# Shaping a minibinder against a tRNA adenosine deaminase

A loop phenylalanine is the most distinctive residue of this site on tRNA(adenine(34)) deaminase, an RNA-editing enzyme, here from the Terrabacteria group. Near it lie a helix bearing basic side chains, a long, largely polar loop and a short strand.

Target sequence: MNIDDKMRIALEIGKKSLEQGELPVGAVIFKGDEIIGRAYSSGESKQQFLRHAEMKVLWEVDEQGYSVRDRKNMQLFVTLEPCMMCLGAAMGAFIGEIYYSVPSPIDGAVALAESSLNSNNVEIPSYTLPKCFGGVLQEEGKELLKRYVEIKEEGALVNFCKKLISL

The 78-residue starting minibinder: NIFAPGDTEEVRKHKLFIINYMRQAHHYYRKVSPEASPGITRIYERKKARISGLRSVAELEALLDAFFDAVEEEIRRQ

Co-folded model of the target and the binder:
Amino acid sequence: MNIDDKMRIALEIGKKSLEQGELPVGAVIFKGDEIIGRAYSSGESKQQFLRHAEMKVLWEVDEQGYSVRDRKNMQLFVTLEPCMMCLGAAMGAFIGEIYYSVPSPIDGAVALAESSLNSNNVEIPSYTLPKCFGGVLQEEGKELLKRYVEIKEEGALVNFCKKLISL
Amino acid sequence: NIFAPGDTEEVRKHKLFIINYMRQAHHYYRKVSPEASPGITRIYERKKARISGLRSVAELEALLDAFFDAVEEEIRRQ
């Protein structure tokens, strides 16, 4: 499978969040061509703020006890740029690569982490920034957010999605 | 300095990834295998010193694989 094929799987998973009236974010972790975990975002309408697709999939994979060597070869695909919480979890889990579809200047943390950690900051030896690649199928990712806007019509998350769609 | 004149942006980014990944792994391995820690540190320092002379992503990946091979062997010897 190529990178686009893998992102399409994350996008399909994110549709399940949409079916539940939640912000449509999907995540999948690959080791080679094998899916070793998948999740979709949930709980935002219930004021549950930690149930991000990335957190759920990282937890599921972490519980399996993979070696550090194996984790280097893991690829996290997520339909929206990961926030600081999720990026930190990916770093603590030794994830080698992150691919994301839609950049998020509002709450995405990749640019901040790259400017901070890629300056070779040796004072934080317990963290490695995964190699991050954004914009993967970005228009398809935006289309998923557009569907959320059409369904919900109004609210803070609708405005958030409209901002990301316009970029 | 792990960078060399003529490194592409891709190679520079990968050098940063490799040194940081080895550093995090080094910290973890020392914590979980304290009896192997001196050998693990020697391996880490030797591999780290090789980074500047490598010119491609493939060479950097091979270095990281060699790091894991050496560390795993060092741990097995305990």

All structures and binding outcomes described here were computed, not measured. Each design was made from the running best, initially the starting sequence, and compared with it. Edited residues always belong to the binder, and the partners they touch belong to the target.

## Design 1

Helix 1 received histidine in place of Tyr21, glutamine in place of Arg23 and glutamate in place of Gln24. Tyr21 had hydrogen-bonded to the backbone of Val68, Lys72 and Phe94, and Gln24 to that of Met91, Ser126 and Thr128. Both had packed against Phe94, while Arg23 lay on Pro125.

Predicted affinity fell sharply, and no reliable pose emerged. Glutamate cannot donate hydrogen bonds as glutamine does, and histidine lacks tyrosine's reach, so either could have disrupted this network.

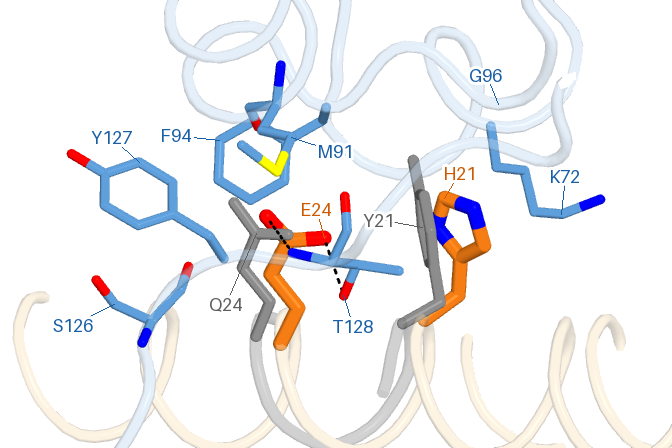
Glutamate at 24 and histidine at 21 near target Lys72, Met91, Phe94 and Thr128, with old side chains gray, new ones orange and target residues blue. Only one of the repeated predictions is pictured each time, with dashes for its possible hydrogen bonds; the discussion ignores those that don't recur across predictions.

## Design 2

The edits were phenylalanine in place of Tyr21, glycine in place of Ala25 and tyrosine in place of Phe68. Ala25 had only grazed Val68 and Phe94; Phe68, on helix 3, had rested against Val68 and Arg69.

This design came out far behind in the prediction, with its placement uncertain. Losing the Tyr21 hydroxyl probably cost backbone hydrogen bonds, though glycine may also have loosened the helix.

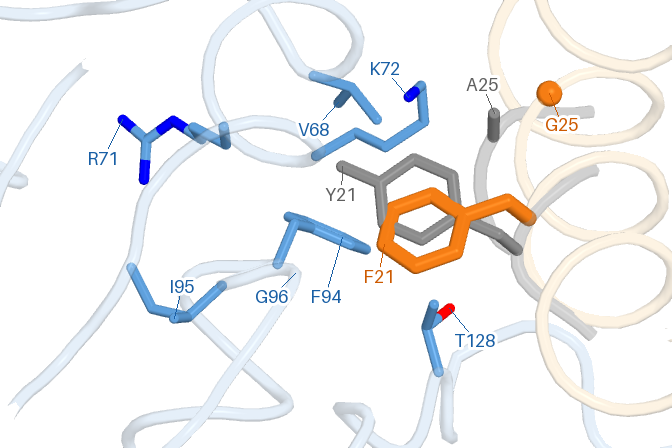
Phenylalanine at 21 and glycine at 25 beside target Val68, Lys72 and Phe94.

## Design 3

Phenylalanine went in place of His14, which had hydrogen-bonded to Lys131, and methionine in place of Arg23, which had touched Pro125.

Predicted affinity was lower, and the model could not settle on a pose. Both edits removed polar groups facing a polar surface, a possible explanation.

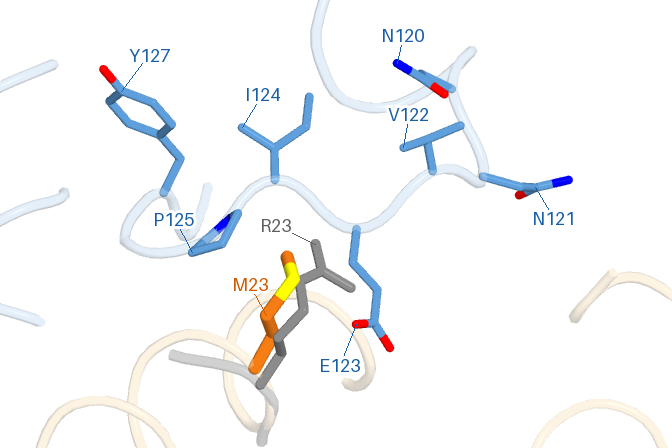
Methionine at 23 near target Glu123, Ile124 and Pro125.

## Design 4

This design had tryptophan in place of Leu16, leucine in place of Phe17 and tyrosine in place of Asp65. Leu16 had leaned on Asn118, Phe17 had covered Lys72, Gly96 and Lys131, and Asp65 had brushed Arg69.

Predicted affinity fell steeply. With no dependable pose, lost aromatic packing at 17 could not be separated from crowding by the added rings.

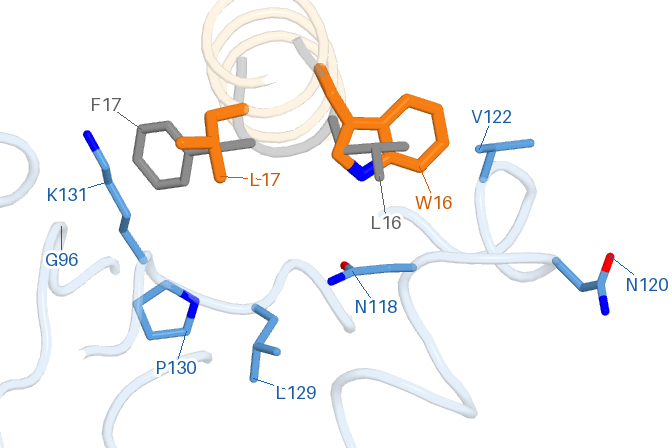
Leucine at 17 and tryptophan at 16 near target Gly96, Asn118 and Lys131.

## Design 5

Tyrosine in place of His14, the partner of Lys131, accompanied tryptophan in place of Gln24, which had bonded to the backbone around Phe94.

Predicted affinity was much lower, and the binding mode was unresolved. A bulky indole seems poorly suited to a spot where a slim amide made several hydrogen bonds.

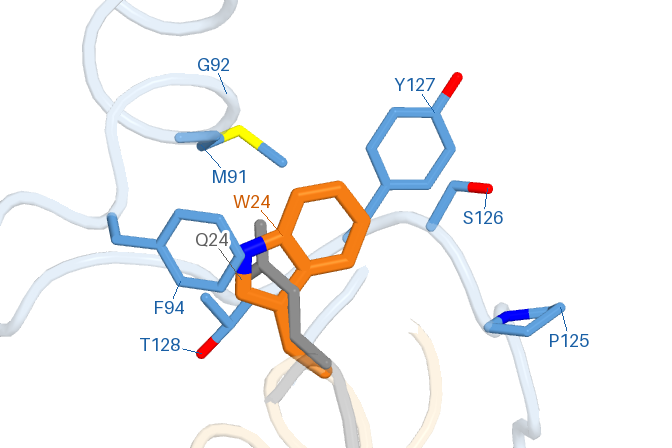
Tryptophan at 24 among target Met91, Phe94, Ser126 and Thr128.

## Design 6

The binder took tyrosine in place of Leu16, isoleucine in place of Leu64 and leucine in place of Phe68. The old residues had packed against Asn118, Lys72 and the Val68–Arg69 pair, respectively.

It came out behind in the prediction, without a trustworthy pose. Reshaping three packing contacts at once left the cause unclear.

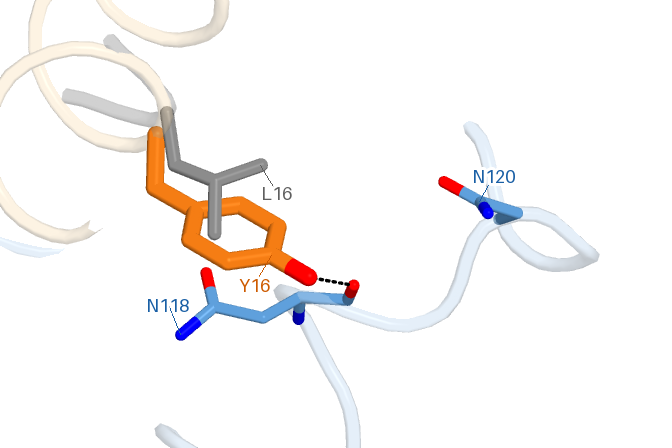
Tyrosine at 16 beside target Asn118 and Asn120.

## Design 7

Helix 3 carried phenylalanine in place of Leu64, the neighbour of Lys72, and leucine in place of Phe68, the neighbour of Val68 and Arg69.

Predicted affinity fell. Moving the ring one turn along the helix gave no convincing complex, so no contacts were available to explain the loss.

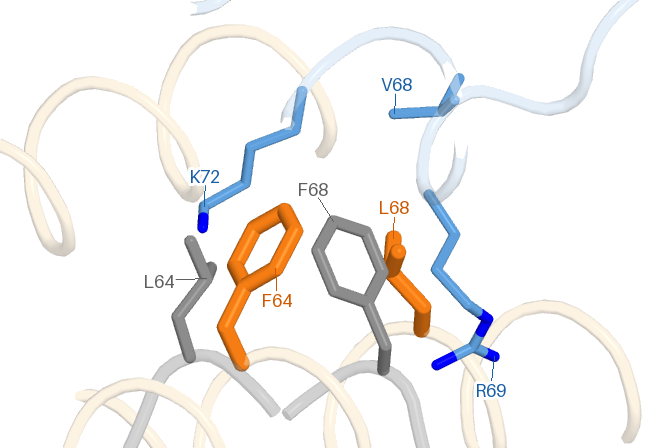
Leucine at 68 and phenylalanine at 64 facing target Val68, Arg69 and Lys72.

## Design 8

Tryptophan in place of Gln24 came with aspartate in place of Phe68 and glutamate in place of Asp69. Gln24 had bonded to Thr128 and nearby backbone, Phe68 had packed on Val68 and Arg69, and Asp69 had formed a salt bridge with Arg69.

Predicted affinity was far lower, with the docking in doubt. Besides losing the glutamine, this design probably suffered from putting a charge beside the target's nonpolar Val68.

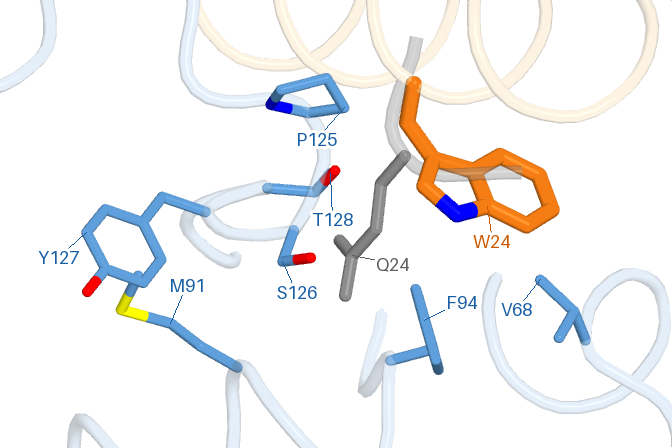
Tryptophan at 24 near target Val68, Met91, Phe94 and Thr128.

## Design 9

Helix 1 received arginine in place of Lys13 and lysine in place of Ile19. Neither old residue had touched the target consistently.

Predicted affinity rose sharply, and this became the running best. Arg13 formed a salt bridge with Glu114 and a hydrogen bond to the Cys132 backbone, while Lys19 paired with Glu123. The binder's Arg23 also bonded to the Ile124 backbone. Long, basic side chains apparently reached two unused acidic partners, though their separate contributions were unknown.

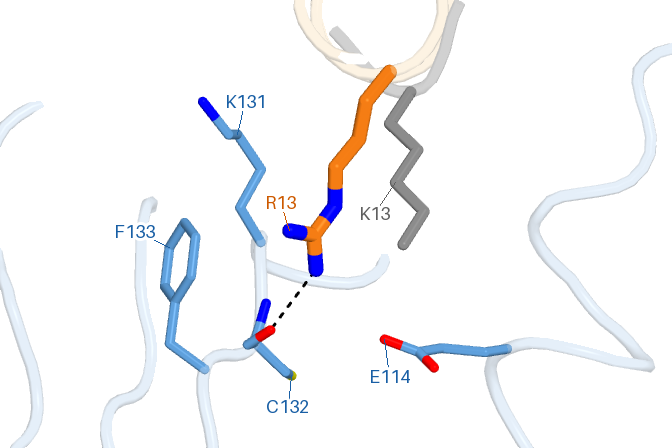
Arginine at 13 with target Glu114, Lys131, Cys132 and Phe133.

## Design 10

The edits were lysine in place of Arg13, methionine in place of Phe17 and leucine in place of Phe68. Arg13 had held Glu114 and Cys132; Phe17 had packed on Lys72, Gly96, Thr128 and Lys131; Phe68 had met Val68 and Arg69.

The design came out far behind in the prediction and could not be placed reliably. Losing arginine's branched tip along with two flat rings may have weakened several contacts together.

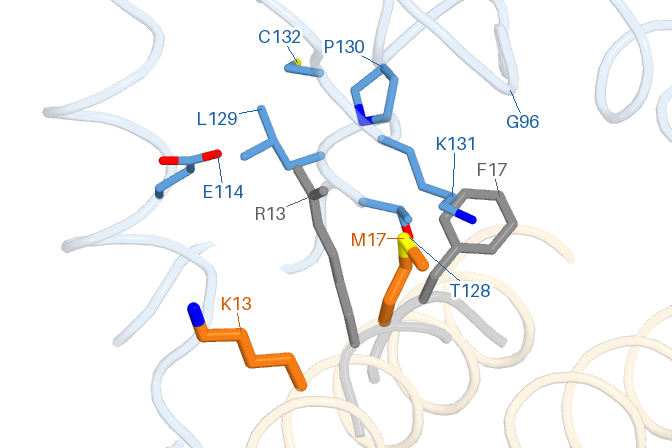
Methionine at 17 and lysine at 13 near target Gly96, Glu114, Lys131 and Cys132.

## Design 11

Arginine went in place of Asn20, which had packed and hydrogen-bonded against Thr128, and leucine in place of Phe68, beside Val68 and Arg69.

Predicted affinity fell a long way. Yet Arg20 kept Thr128 and bonded to the backbone of Leu117, Asn118, Ser119 and Val122. Leu68 shifted to Arg69 and Lys72, and the binder's Glu72 lost its salt bridge to Arg69. These contacts did not readily explain so large a drop: extra hydrogen bonds need not mean a better design.

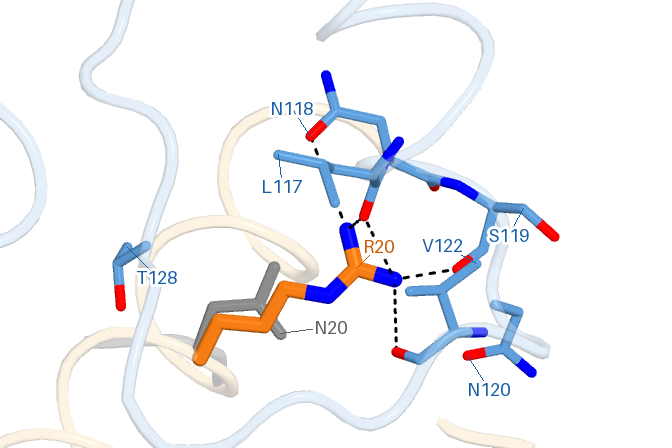
Arginine at 20 among target Leu117, Asn118, Ser119, Val122 and Thr128.

## Design 12

This design used asparagine in place of Phe17, whose ring had spanned Lys72, Gly96, Thr128 and Lys131, and isoleucine in place of Leu64, against Lys72.

Predicted affinity was lower. Asn17 bonded to the Leu129 backbone but retained packing only with Lys131, while Ile64 still touched Lys72. The binder's Tyr21 also stopped packing on Val68. A small amide probably could not replace the ring's broad surface.

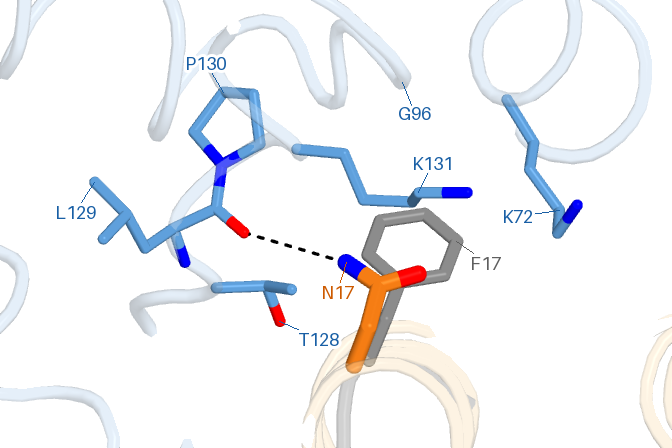
Asparagine at 17 near target Lys72, Gly96, Leu129 and Lys131.

## Design 13

Helix 3 took phenylalanine in place of Leu64, asparagine in place of Asp65 and leucine in place of Phe68. Leu64 had contacted Lys72, Asp65 had skimmed Arg69, and Phe68 had covered Val68 and Arg69.

The design came out ahead in the prediction and became the running best. Phe64 packed on Lys72, Asn65 hydrogen-bonded to Arg69, and Leu68 lay against Arg69. The binder's Tyr29 now reached Val68. Design 7 had lost ground with the same edits at 64 and 68, so Asn65, the presence of Arg13 and Lys19, or both may have made the difference.

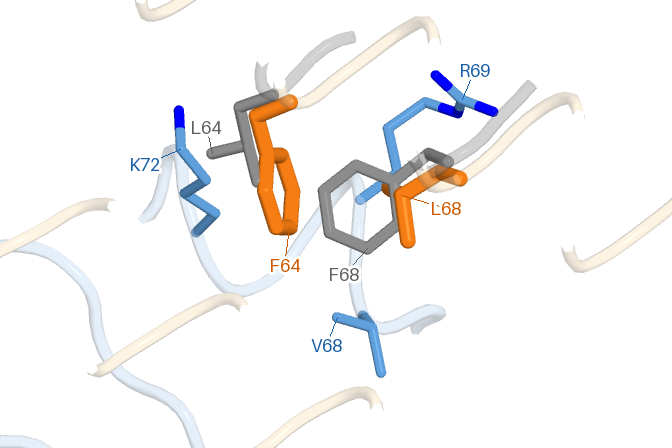
Leucine at 68 and phenylalanine at 64 against target Val68, Arg69 and Lys72.

## Design 14

Arginine in place of Lys19, by then only just touching Glu123, was paired with leucine in place of Gln24, which still bonded to Met91, Ser126 and Thr128.

Predicted affinity fell heavily, leaving no credible pose. Leucine's side chain cannot form hydrogen bonds, a likely cost, although Arg19 may have shared the blame.

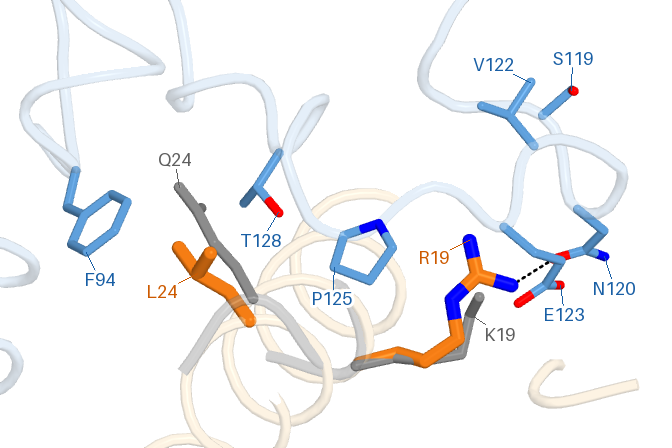
Leucine at 24 and arginine at 19 near target Phe94, Asn120, Glu123 and Thr128.

## Design 15

Leucine went in place of Tyr29, which had packed on Val68, and tyrosine in place of Glu61, which had formed a salt bridge with Lys72.

Predicted affinity was much lower, and the arrangement of the complex was uncertain. Losing the charge pair, the ring's packing or both could account for this.

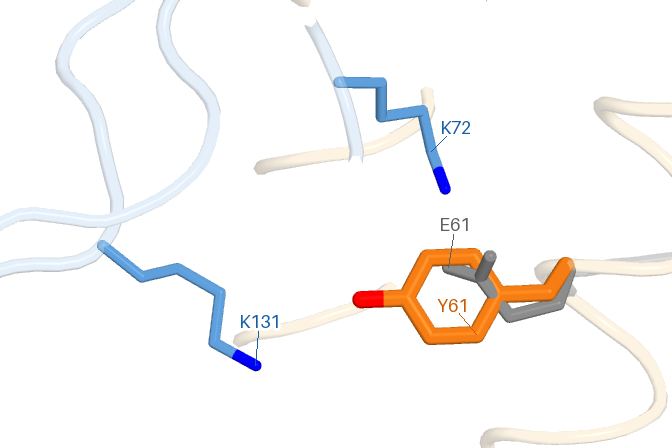
Tyrosine at 61 near target Lys72 and Lys131, with the variant laid onto the earlier design's pose.

## Design 16

The edits were tyrosine in place of Phe3, in the N-terminal loop, and methionine in place of His26, on helix 1. Neither old residue had a lasting target contact at this stage.

Predicted affinity rose, making this the running best. Tyr3 packed on Asn120, which the binder's Ile2 and Lys19 now also reached, although its Tyr28 lost Val68 and Phe94. Met26 stayed clear of the target. A better-seated N-terminus may have helped, but an indirect effect of Met26 remained possible.

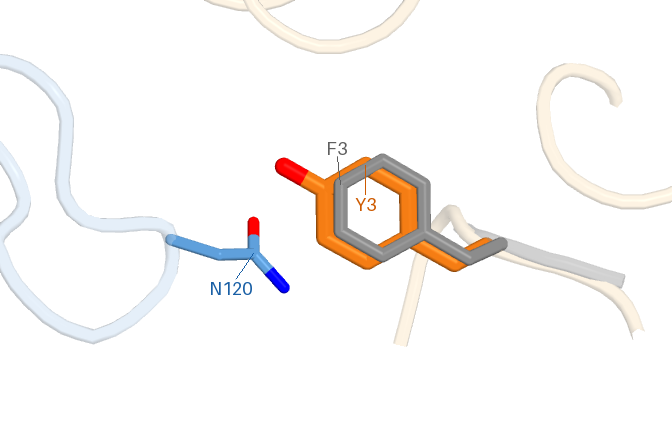
Tyrosine at 3 beside target Asn120.

## Design 17

Lysine in place of Arg13 and isoleucine in place of Lys19 restored two starting residues. Arg13 had engaged Glu114, Cys132 and Phe133, and Lys19 had engaged Asn120 and Glu123.

The design came out far behind in the prediction. Lys13 kept the Cys132 backbone bond and touched Lys131 but missed Glu114, while Ile19 found no steady partner. The binder's N-terminus also left Asn120. This mirrored design 9, supporting the value of the two salt bridges as a pair.

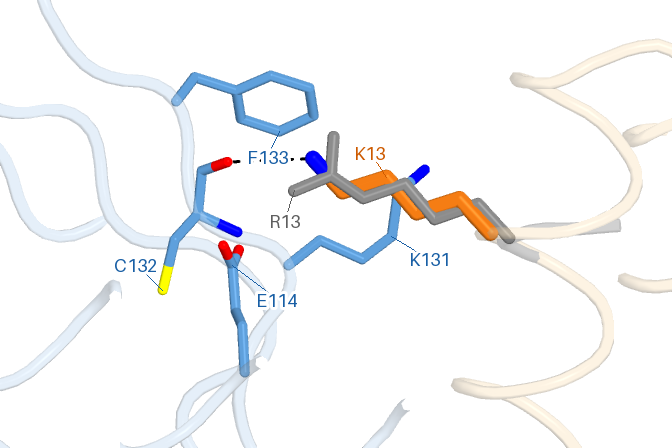
Lysine at 13 near target Glu114, Lys131, Cys132 and Phe133.

## Design 18

The binder received phenylalanine in place of Tyr3, arginine in place of Lys19 and leucine in place of Phe64. Tyr3 had packed on Asn120, Lys19 had bonded to Asn120 and Glu123, and Phe64 had rested on Lys72.

Predicted affinity was far lower. Phe3 and Leu64 kept those partners, but Arg19 turned to the Ser119 backbone, and the binder's Arg23 also lost its salt bridge to Glu123. Leaving that glutamate unpaired was a plausible cause, suggesting that positive charge alone was not enough at 19.

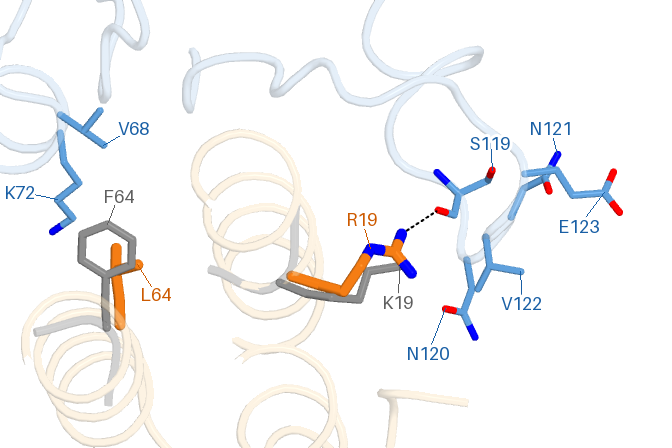
Arginine at 19 and leucine at 64 with target Lys72, Ser119, Asn120 and Glu123.

## What this target wants

Design 16 was the overall best, carrying the edits of designs 9, 13 and 16. Its predicted affinity was far higher than that of the start, and its interface was modelled with confidence.

Final sequence: NIYAPGDTEEVRRHKLFIKNYMRQAMHYYRKVSPEASPGITRIYERKKARISGLRSVAELEALFNAFLDAVEEEIRRQ

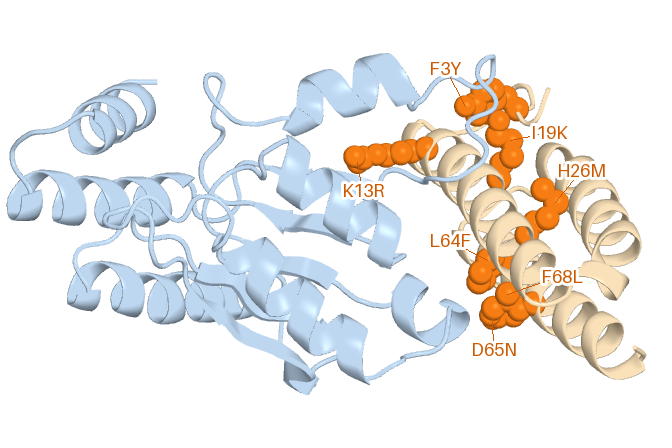
The final complex, with the target pale blue, the binder pale orange and side chains that differ from the start as orange spheres.

The predictions favor a binder whose first helix places Tyr21 and Gln24 against the target's Phe94 and the surrounding backbone, with the broad ring of Phe17 alongside. They favor arginine at 13 for the target's Glu114, and lysine at 19 with Arg23 for its Glu123. His14, Leu16 and Asn20 supply further contacts, and Tyr3 meets the target's Asn120.

On helix 3, the favored pattern is acidic residues at 61, 69 and 72 facing the target's Lys72 and Arg69, together with Phe64, Asn65 and Leu68 as a set.

Because edits came in groups, the warnings apply to combinations. The predictions disfavored every design that replaced Phe17, Tyr21 or Gln24, put a large aromatic at 14 or 16, returned to lysine at 13, or placed arginine at 19 or 20.